Client: The target is a YciI family protein from Streptomyces.

Target sequence: MSYYVLDYSYVDDYLERRDAYRQAHLDLIRESHRRGDLVMAGAMTEAPPRGLIVWRSDGPGPAEEFVRKDPYVANGLVDKWSIRPWHVVDL

Starting minibinder: SFEDELRDFLRAVASGSSGDVSADLRRLRAMRQQMDSGYPRRFRRLERRVEEAEASGEGYEEAERRFERFFERNRRIQRYLRRIRLLLENR

Folding the sequences together gives this model.
């Protein structure tokens, strides 16, 4: 089990357009969390708007699947995205 | 259908037969807004089918098939919208 950060760069009109897709997006988040893969998700809405979705899984596969299914990606609200391993300090 | 209108619009823009770039950009924006505004209702309808299948214990395969068709159609629509935008921006 390792941590991964999925990082979204949103388009400038993300806040205007997201209401149409937000329920579907949140449902995907809830399902990913229920499966034990997604740890937390949030958005920074000040310009430039960003999304961060934290994963704990065996490899980046669950985050990659999420991107493939995400209505924000599919409908052009995400300009670019990356998935990176994240070394988390034990507390 | 909305998808047929987009396909016809793409063909007109691609062949140079549509004419006014400013009018085409306004039409593109209106069609994107129409797609965005209709998405939540269609998505909720699919969600209700899943809820019904979970409650009854049957119909899950049909609900999944409807979701698959919905996402496939959505991807096609987004490809049309993106292609039209790129053609108009490169004029």

Consultant: Every structure and outcome here is a computed prediction, and none has been checked by experiment.

Client: What does D36->P do in the binder's second helix?

Consultant: It brings a large predicted loss. D36 forms a salt bridge with the target's R17, and both hydrogen-bonds to and rests against its Y21. Proline offers neither charge nor a hydrogen-bonding side chain and can distort a helix, which may explain why no reliable binding pose emerges. The starting design remains the template, the best so far, on which each mutant is built.

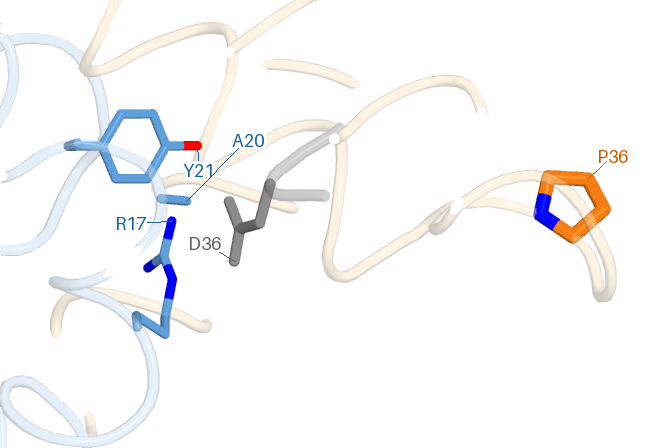
D36->P overlaid on the template's pose near R17, A20 and Y21, with the old side chain gray, the new one orange and target residues blue. Here and below, any dashes link polar atoms that lie close in one sampled model; a bond that most other predictions lack is treated as absent in the text.

Client: What about R32->F, P40->A, F43->I and R44->M, all in that helix?

Consultant: The modelled interface deteriorates sharply. In the template, R32 lies against the target's R17 despite their like charges, P40 against its A20 and F43 against its A24, while R44 has no stable partner. The mutant cannot be placed with confidence, and no single change can be blamed.

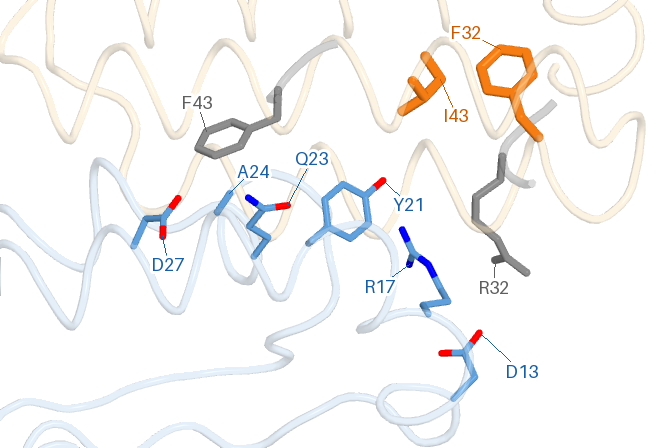
R32->F and F43->I on the template's pose, near target residues R17, A24 and D27.

Client: And D20->S, L25->R, Q78->S and R85->K?

Consultant: Predicted binding is stronger, and this becomes the template. Only position 78, in the third helix, has a steady target contact. Glutamine there hydrogen-bonds to and leans on the target's N75, whereas serine hydrogen-bonds to the backbone of its A74. The binder's F43 also picks up the target's Q23. A short hydroxyl side chain may suit this close approach, though the four changes share the credit.

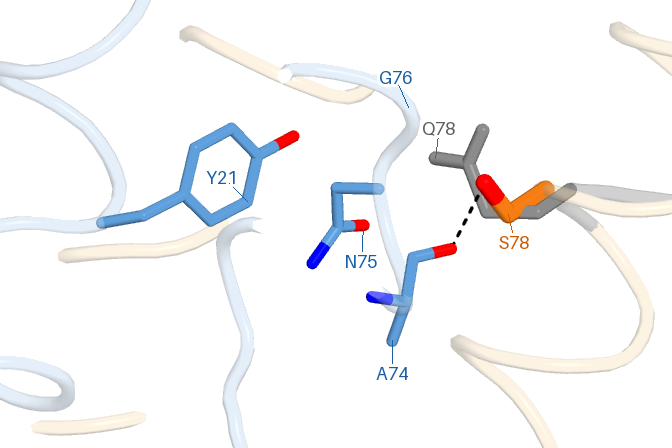
Q78->S beside the target's A74, N75 and G76.

Client: How do D36->I, Y39->F, P40->L and S78->G fare together?

Consultant: They are computed to be strongly unfavorable, with no dependable pose. The mutant gives up the groups through which D36 and S78 bond to the target, and alters the residues covering its Y21 and A20. Losing the polar anchors is a plausible cause, but the effects cannot be separated.

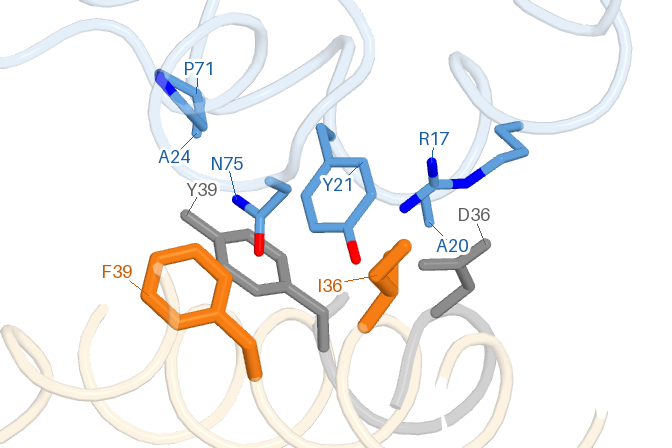
D36->I and Y39->F on the template's pose, around the target's R17, Y21 and A24.

Client: What happens with E47->K in the second helix?

Consultant: The modelled interface improves, so K47 is carried forward. E47 sits near the target's D27, negative against negative, and lysine turns that pairing into a salt bridge. The binder's Y39 also gains contact with the target's A24, and R44 with its Q23. Replacing repulsion with attraction is the likely reason for the gain.

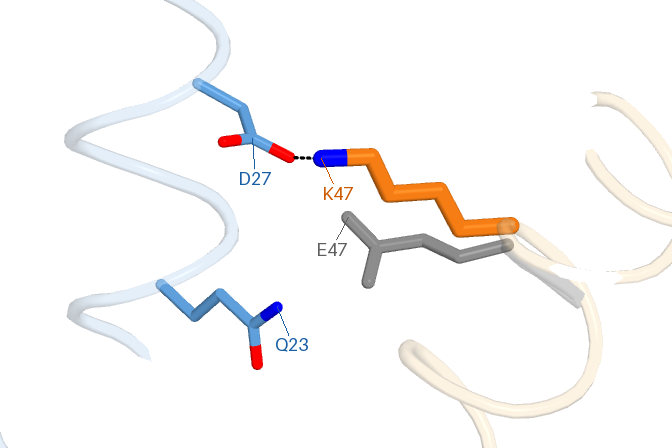
E47->K with the target's Q23 and D27.

Client: Take R32->K, Y39->I, R44->I and S78->N.

Consultant: Predicted binding is much weaker, and the pose becomes uncertain. In this template, R32 hydrogen-bonds to the backbone of the target's N75, Y39 covers its Y21 and A24, R44 meets its Q23, and S78 bonds to its A74 and N75. Even the conservative swap to lysine alters hydrogen-bond geometry, but any of the four could be responsible.

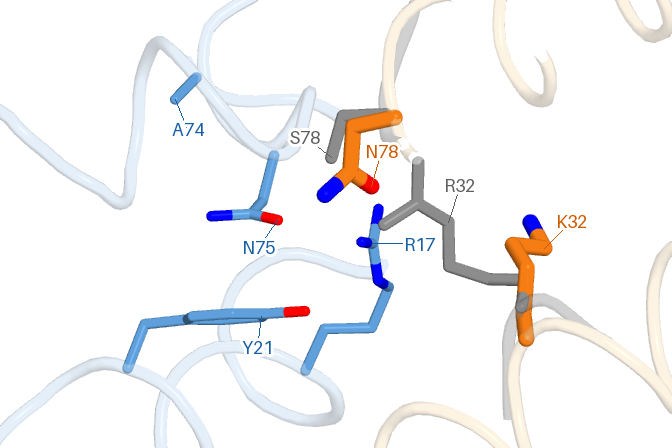
S78->N and R32->K on the template's pose, near the target's R17, A74 and N75.

Client: What about S78->T alone?

Consultant: That is a predicted loss, so serine stays. Threonine keeps the hydrogen bond to the target's A74 backbone but drops the one to N75, pressing against both residues instead. Elsewhere, the binder's R32 gains a salt bridge with the target's D13, while Y39 leaves its A24. The extra methyl group may crowd a spot that serine fits.

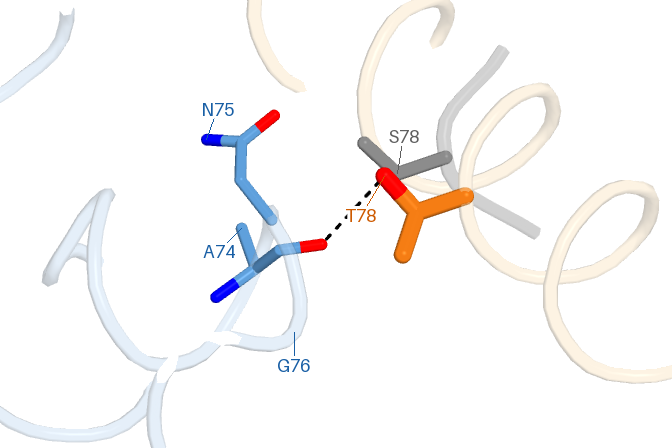
S78->T next to the target's A74, N75 and G76.

Client: And L87->I, near the end of the third helix?

Consultant: Predicted binding is essentially unchanged. Neither side chain makes a lasting contact with the target, so the swap has little to act on. The template keeps leucine.

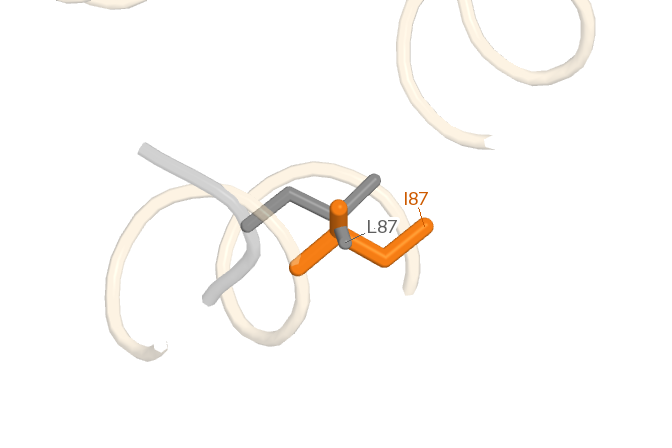
L87->I, with no target residue near enough to be drawn.

Client: What does N74->Q do in the same helix?

Consultant: It is computed to be about neutral and is not kept. Glutamine preserves the hydrogen bond to the target's N75 and also nestles against it. The binder's R32, M35 and Y39 gain contacts with the target's D13, N75 and P71 respectively, while contacts with its Q23 and A24 fall away. These shifts may roughly cancel.

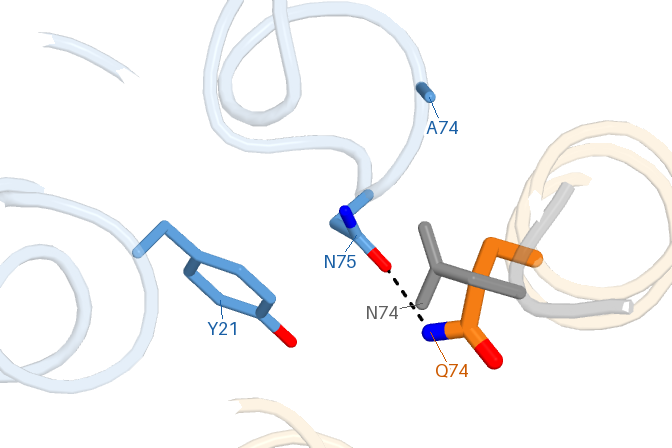
N74->Q near the target's Y21, A74 and N75.

Client: And N74->Y?

Consultant: The predicted loss is large, with no trustworthy pose. Asparagine and glutamine both offer the target's N75 an amide partner. Tyrosine's bulky, rigid ring probably cannot fit there while presenting a comparable hydrogen bond.

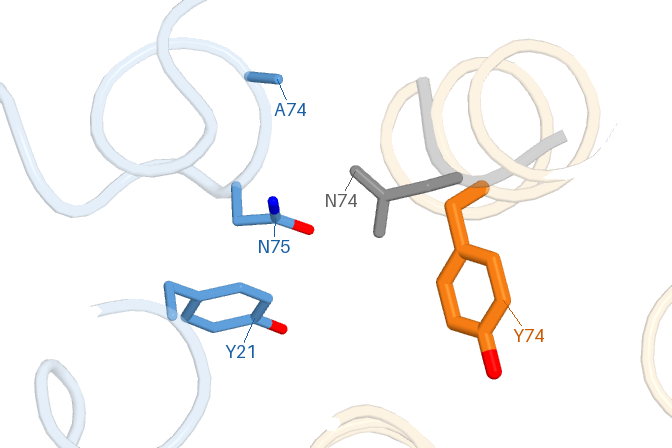
N74->Y on the template's pose, near the target's Y21, A74 and N75.

Client: How about D36->P, P40->K, R44->E and R75->E?

Consultant: The modelled interface deteriorates badly, leaving no credible pose. Proline at 36 has that effect by itself in the starting design, so it may suffice here. That obscures the effects of altering the binder's P40 and R44, which meet the target's A20 and Q23, and R75, which only grazes its R68 and A74.

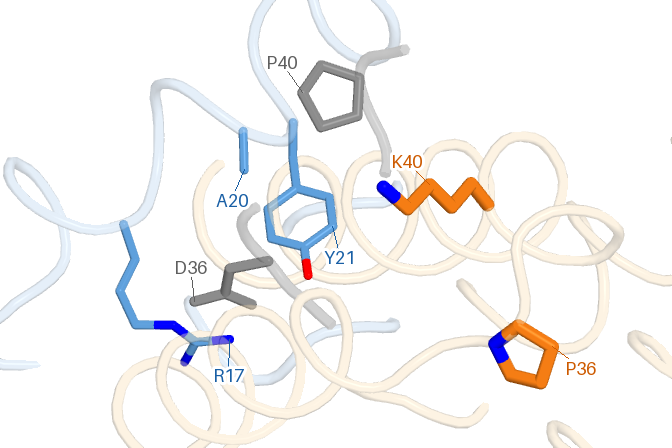
D36->P and P40->K on the template's pose, facing the target's R17, A20 and Y21.

Client: What comes of M35->A, D36->E, F43->D and K47->R?

Consultant: Predicted binding is weaker, and the binder shifts position. E36 keeps the salt bridge to the target's R17 and still touches its Y21, but loses the hydrogen bond. A35 gives up methionine's faint contacts, D43 only brushes the target's A24, and R47 makes no bridge to its D27. The binder's N74 also loses its bond to the target's N75. New contacts from the binder's Y39 and F71 apparently do not compensate, so the template stands.

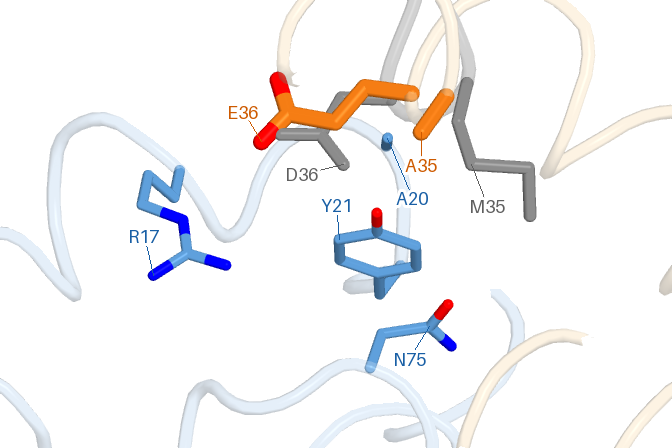
D36->E and M35->A near the target's R17, Y21 and N75.

Client: What about D36->I on its own?

Consultant: It is computed to be highly unfavorable, and no convincing pose is found. Isoleucine is close to aspartate in size but can neither pair with the target's R17 nor hydrogen-bond to its Y21. Together with the proline result, this suggests that the carboxylate itself matters, beyond helix shape.

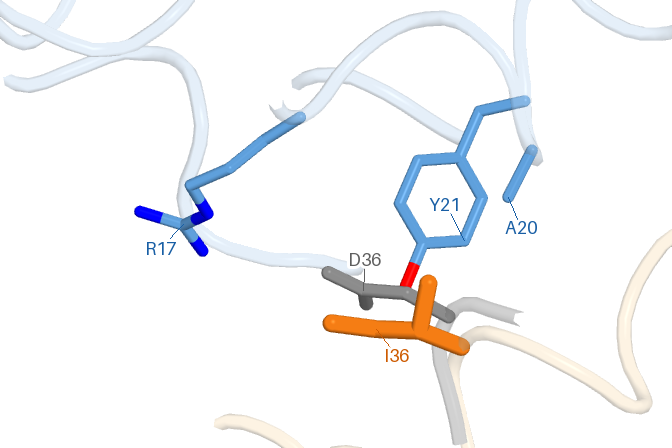
D36->I on the template's pose, facing the target's R17, A20 and Y21.

Client: And D36->S, F43->Y, K47->F and N74->K?

Consultant: A steep predicted loss follows, without a settled pose. The mutant removes the charges that pair with the target's R17 and D27, replaces the amide that bonds to its N75, and adds a hydroxyl to the ring on its A24. Losing D36 is a reasonable suspect, though it is not isolated here.

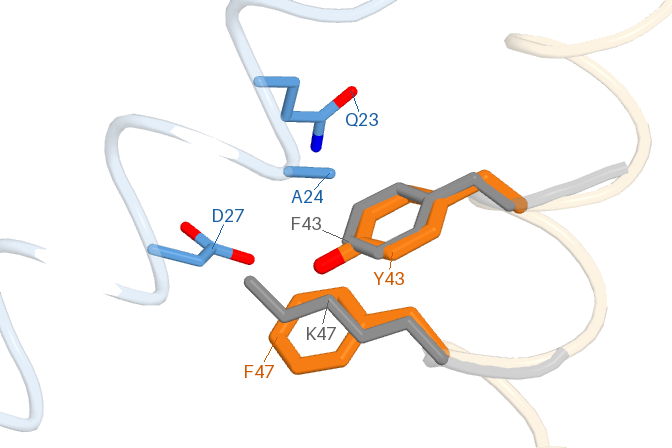
F43->Y and K47->F on the template's pose, by the target's Q23, A24 and D27.

Client: What do D36->F, Y39->G, P40->W and K47->N give?

Consultant: Predicted binding is far weaker, and the binder's placement is unresolved. The partners for the target's R17 and D27 are gone, glycine strips away the ring covering its Y21 and A24, and tryptophan puts bulk where compact proline meets its A20. Any of these could contribute.

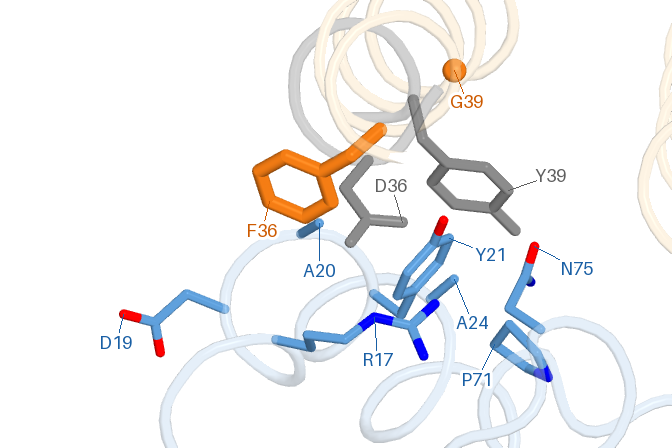
D36->F and Y39->G on the template's pose, around the target's R17, Y21 and A24.

Client: How about R32->Y, M35->F, Y39->F and E89->K?

Consultant: The modelled interface improves, making this the new template. Y32 rests on the target's R17 without arginine's like charge, though it gives up the backbone bond to N75. F35 lies against the target's N75, which methionine only skims, and F39 adds its P71 and N75 to Y21 and A24. Position 89 has no steady contact either way.

The binder's F71 also gains the target's P71 and A74, and N74 packs against its N75, while the Q23 contacts and a bond from S78 to N75 are lost. Broader aromatic packing probably helps, but no change is isolated.

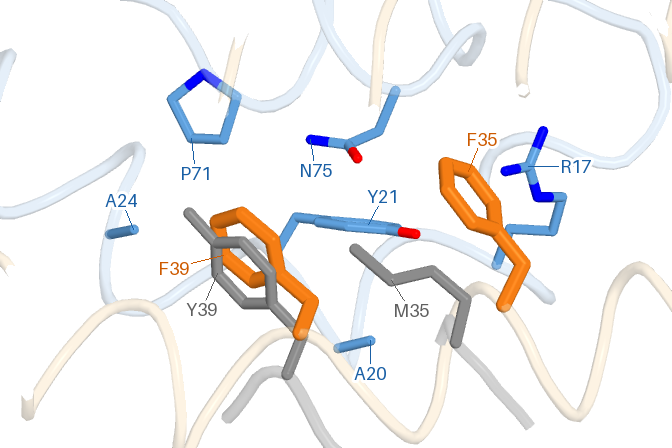
Y39->F and M35->F among the target's Y21, A24, P71 and N75.

Client: And F43->Y, N74->Q, R75->F and K89->E?

Consultant: The modelled interface is about as good as before, so the template stays. Y43 remains on the target's A24 and adds a hydrogen bond to its D27, while Q74 keeps asparagine's contacts. F75 retains the packing and backbone-to-backbone bond with the target's A74 but loses arginine's bond to the R68 backbone. E89 stays out of contact. D36 packs closer to the target's R17, while F71 loses its A74 and S78 its N75 backbone. Gains and losses seem to balance.

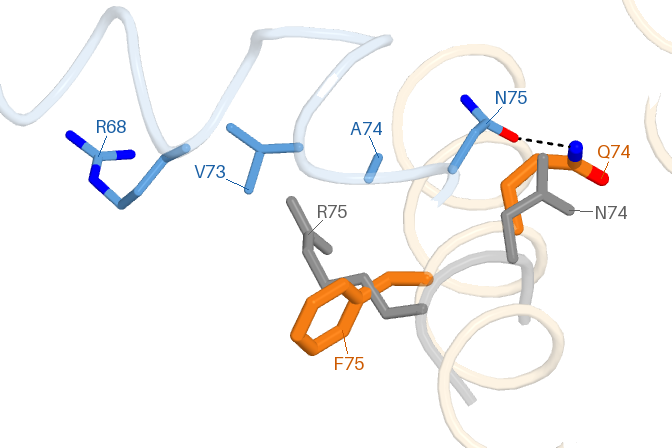
R75->F and N74->Q near the target's R68, A74 and N75.

Client: Which design is best overall?

Consultant: The current template, with a confidently modelled interface and much stronger predicted binding than the start. It carries D20->S, L25->R, R32->Y, M35->F, Y39->F, E47->K, Q78->S, R85->K and E89->K.

Final sequence: SFEDELRDFLRAVASGSSGSVSADRRRLRAMYQQFDSGFPRRFRRLKRRVEEAEASGEGYEEAERRFERFFERNRRISRYLRRIKLLLKNR

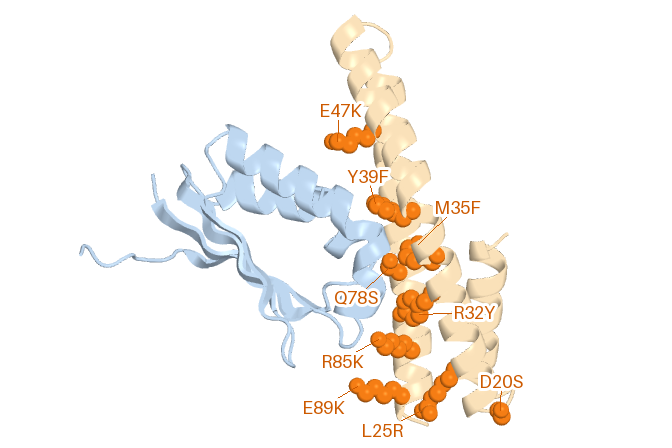
The final complex, with the target pale blue, the binder pale orange and side chains that differ from the start as orange spheres.

Client: So what does this target want from a binder?

Consultant: In the second helix, the predictions favor aspartate at 36, bonded to the target's R17 and Y21. Around it they favor, as a group, aromatic rings at 32, 35, 39 and 43, covering the target's R17, Y21, A24, P71 and N75, with P40 against its A20. Lysine is preferred to glutamate at 47, near the target's D27, although that salt bridge is not a steady contact in the final model.

In the third helix, they favor an amide at 74 and serine at 78 for hydrogen bonds to the target's A74 and N75. The final model also has F71 on the target's K69, P71 and A74, R75 bonded to the backbone of its R68 and A74, and salt bridges from R82 and K85 to its D79 and D13, though none of these is examined alone.

The predictions argue against losing the carboxylate at 36, putting an acid at 47, placing a large ring at 74 or adding even threonine's methyl group at 78.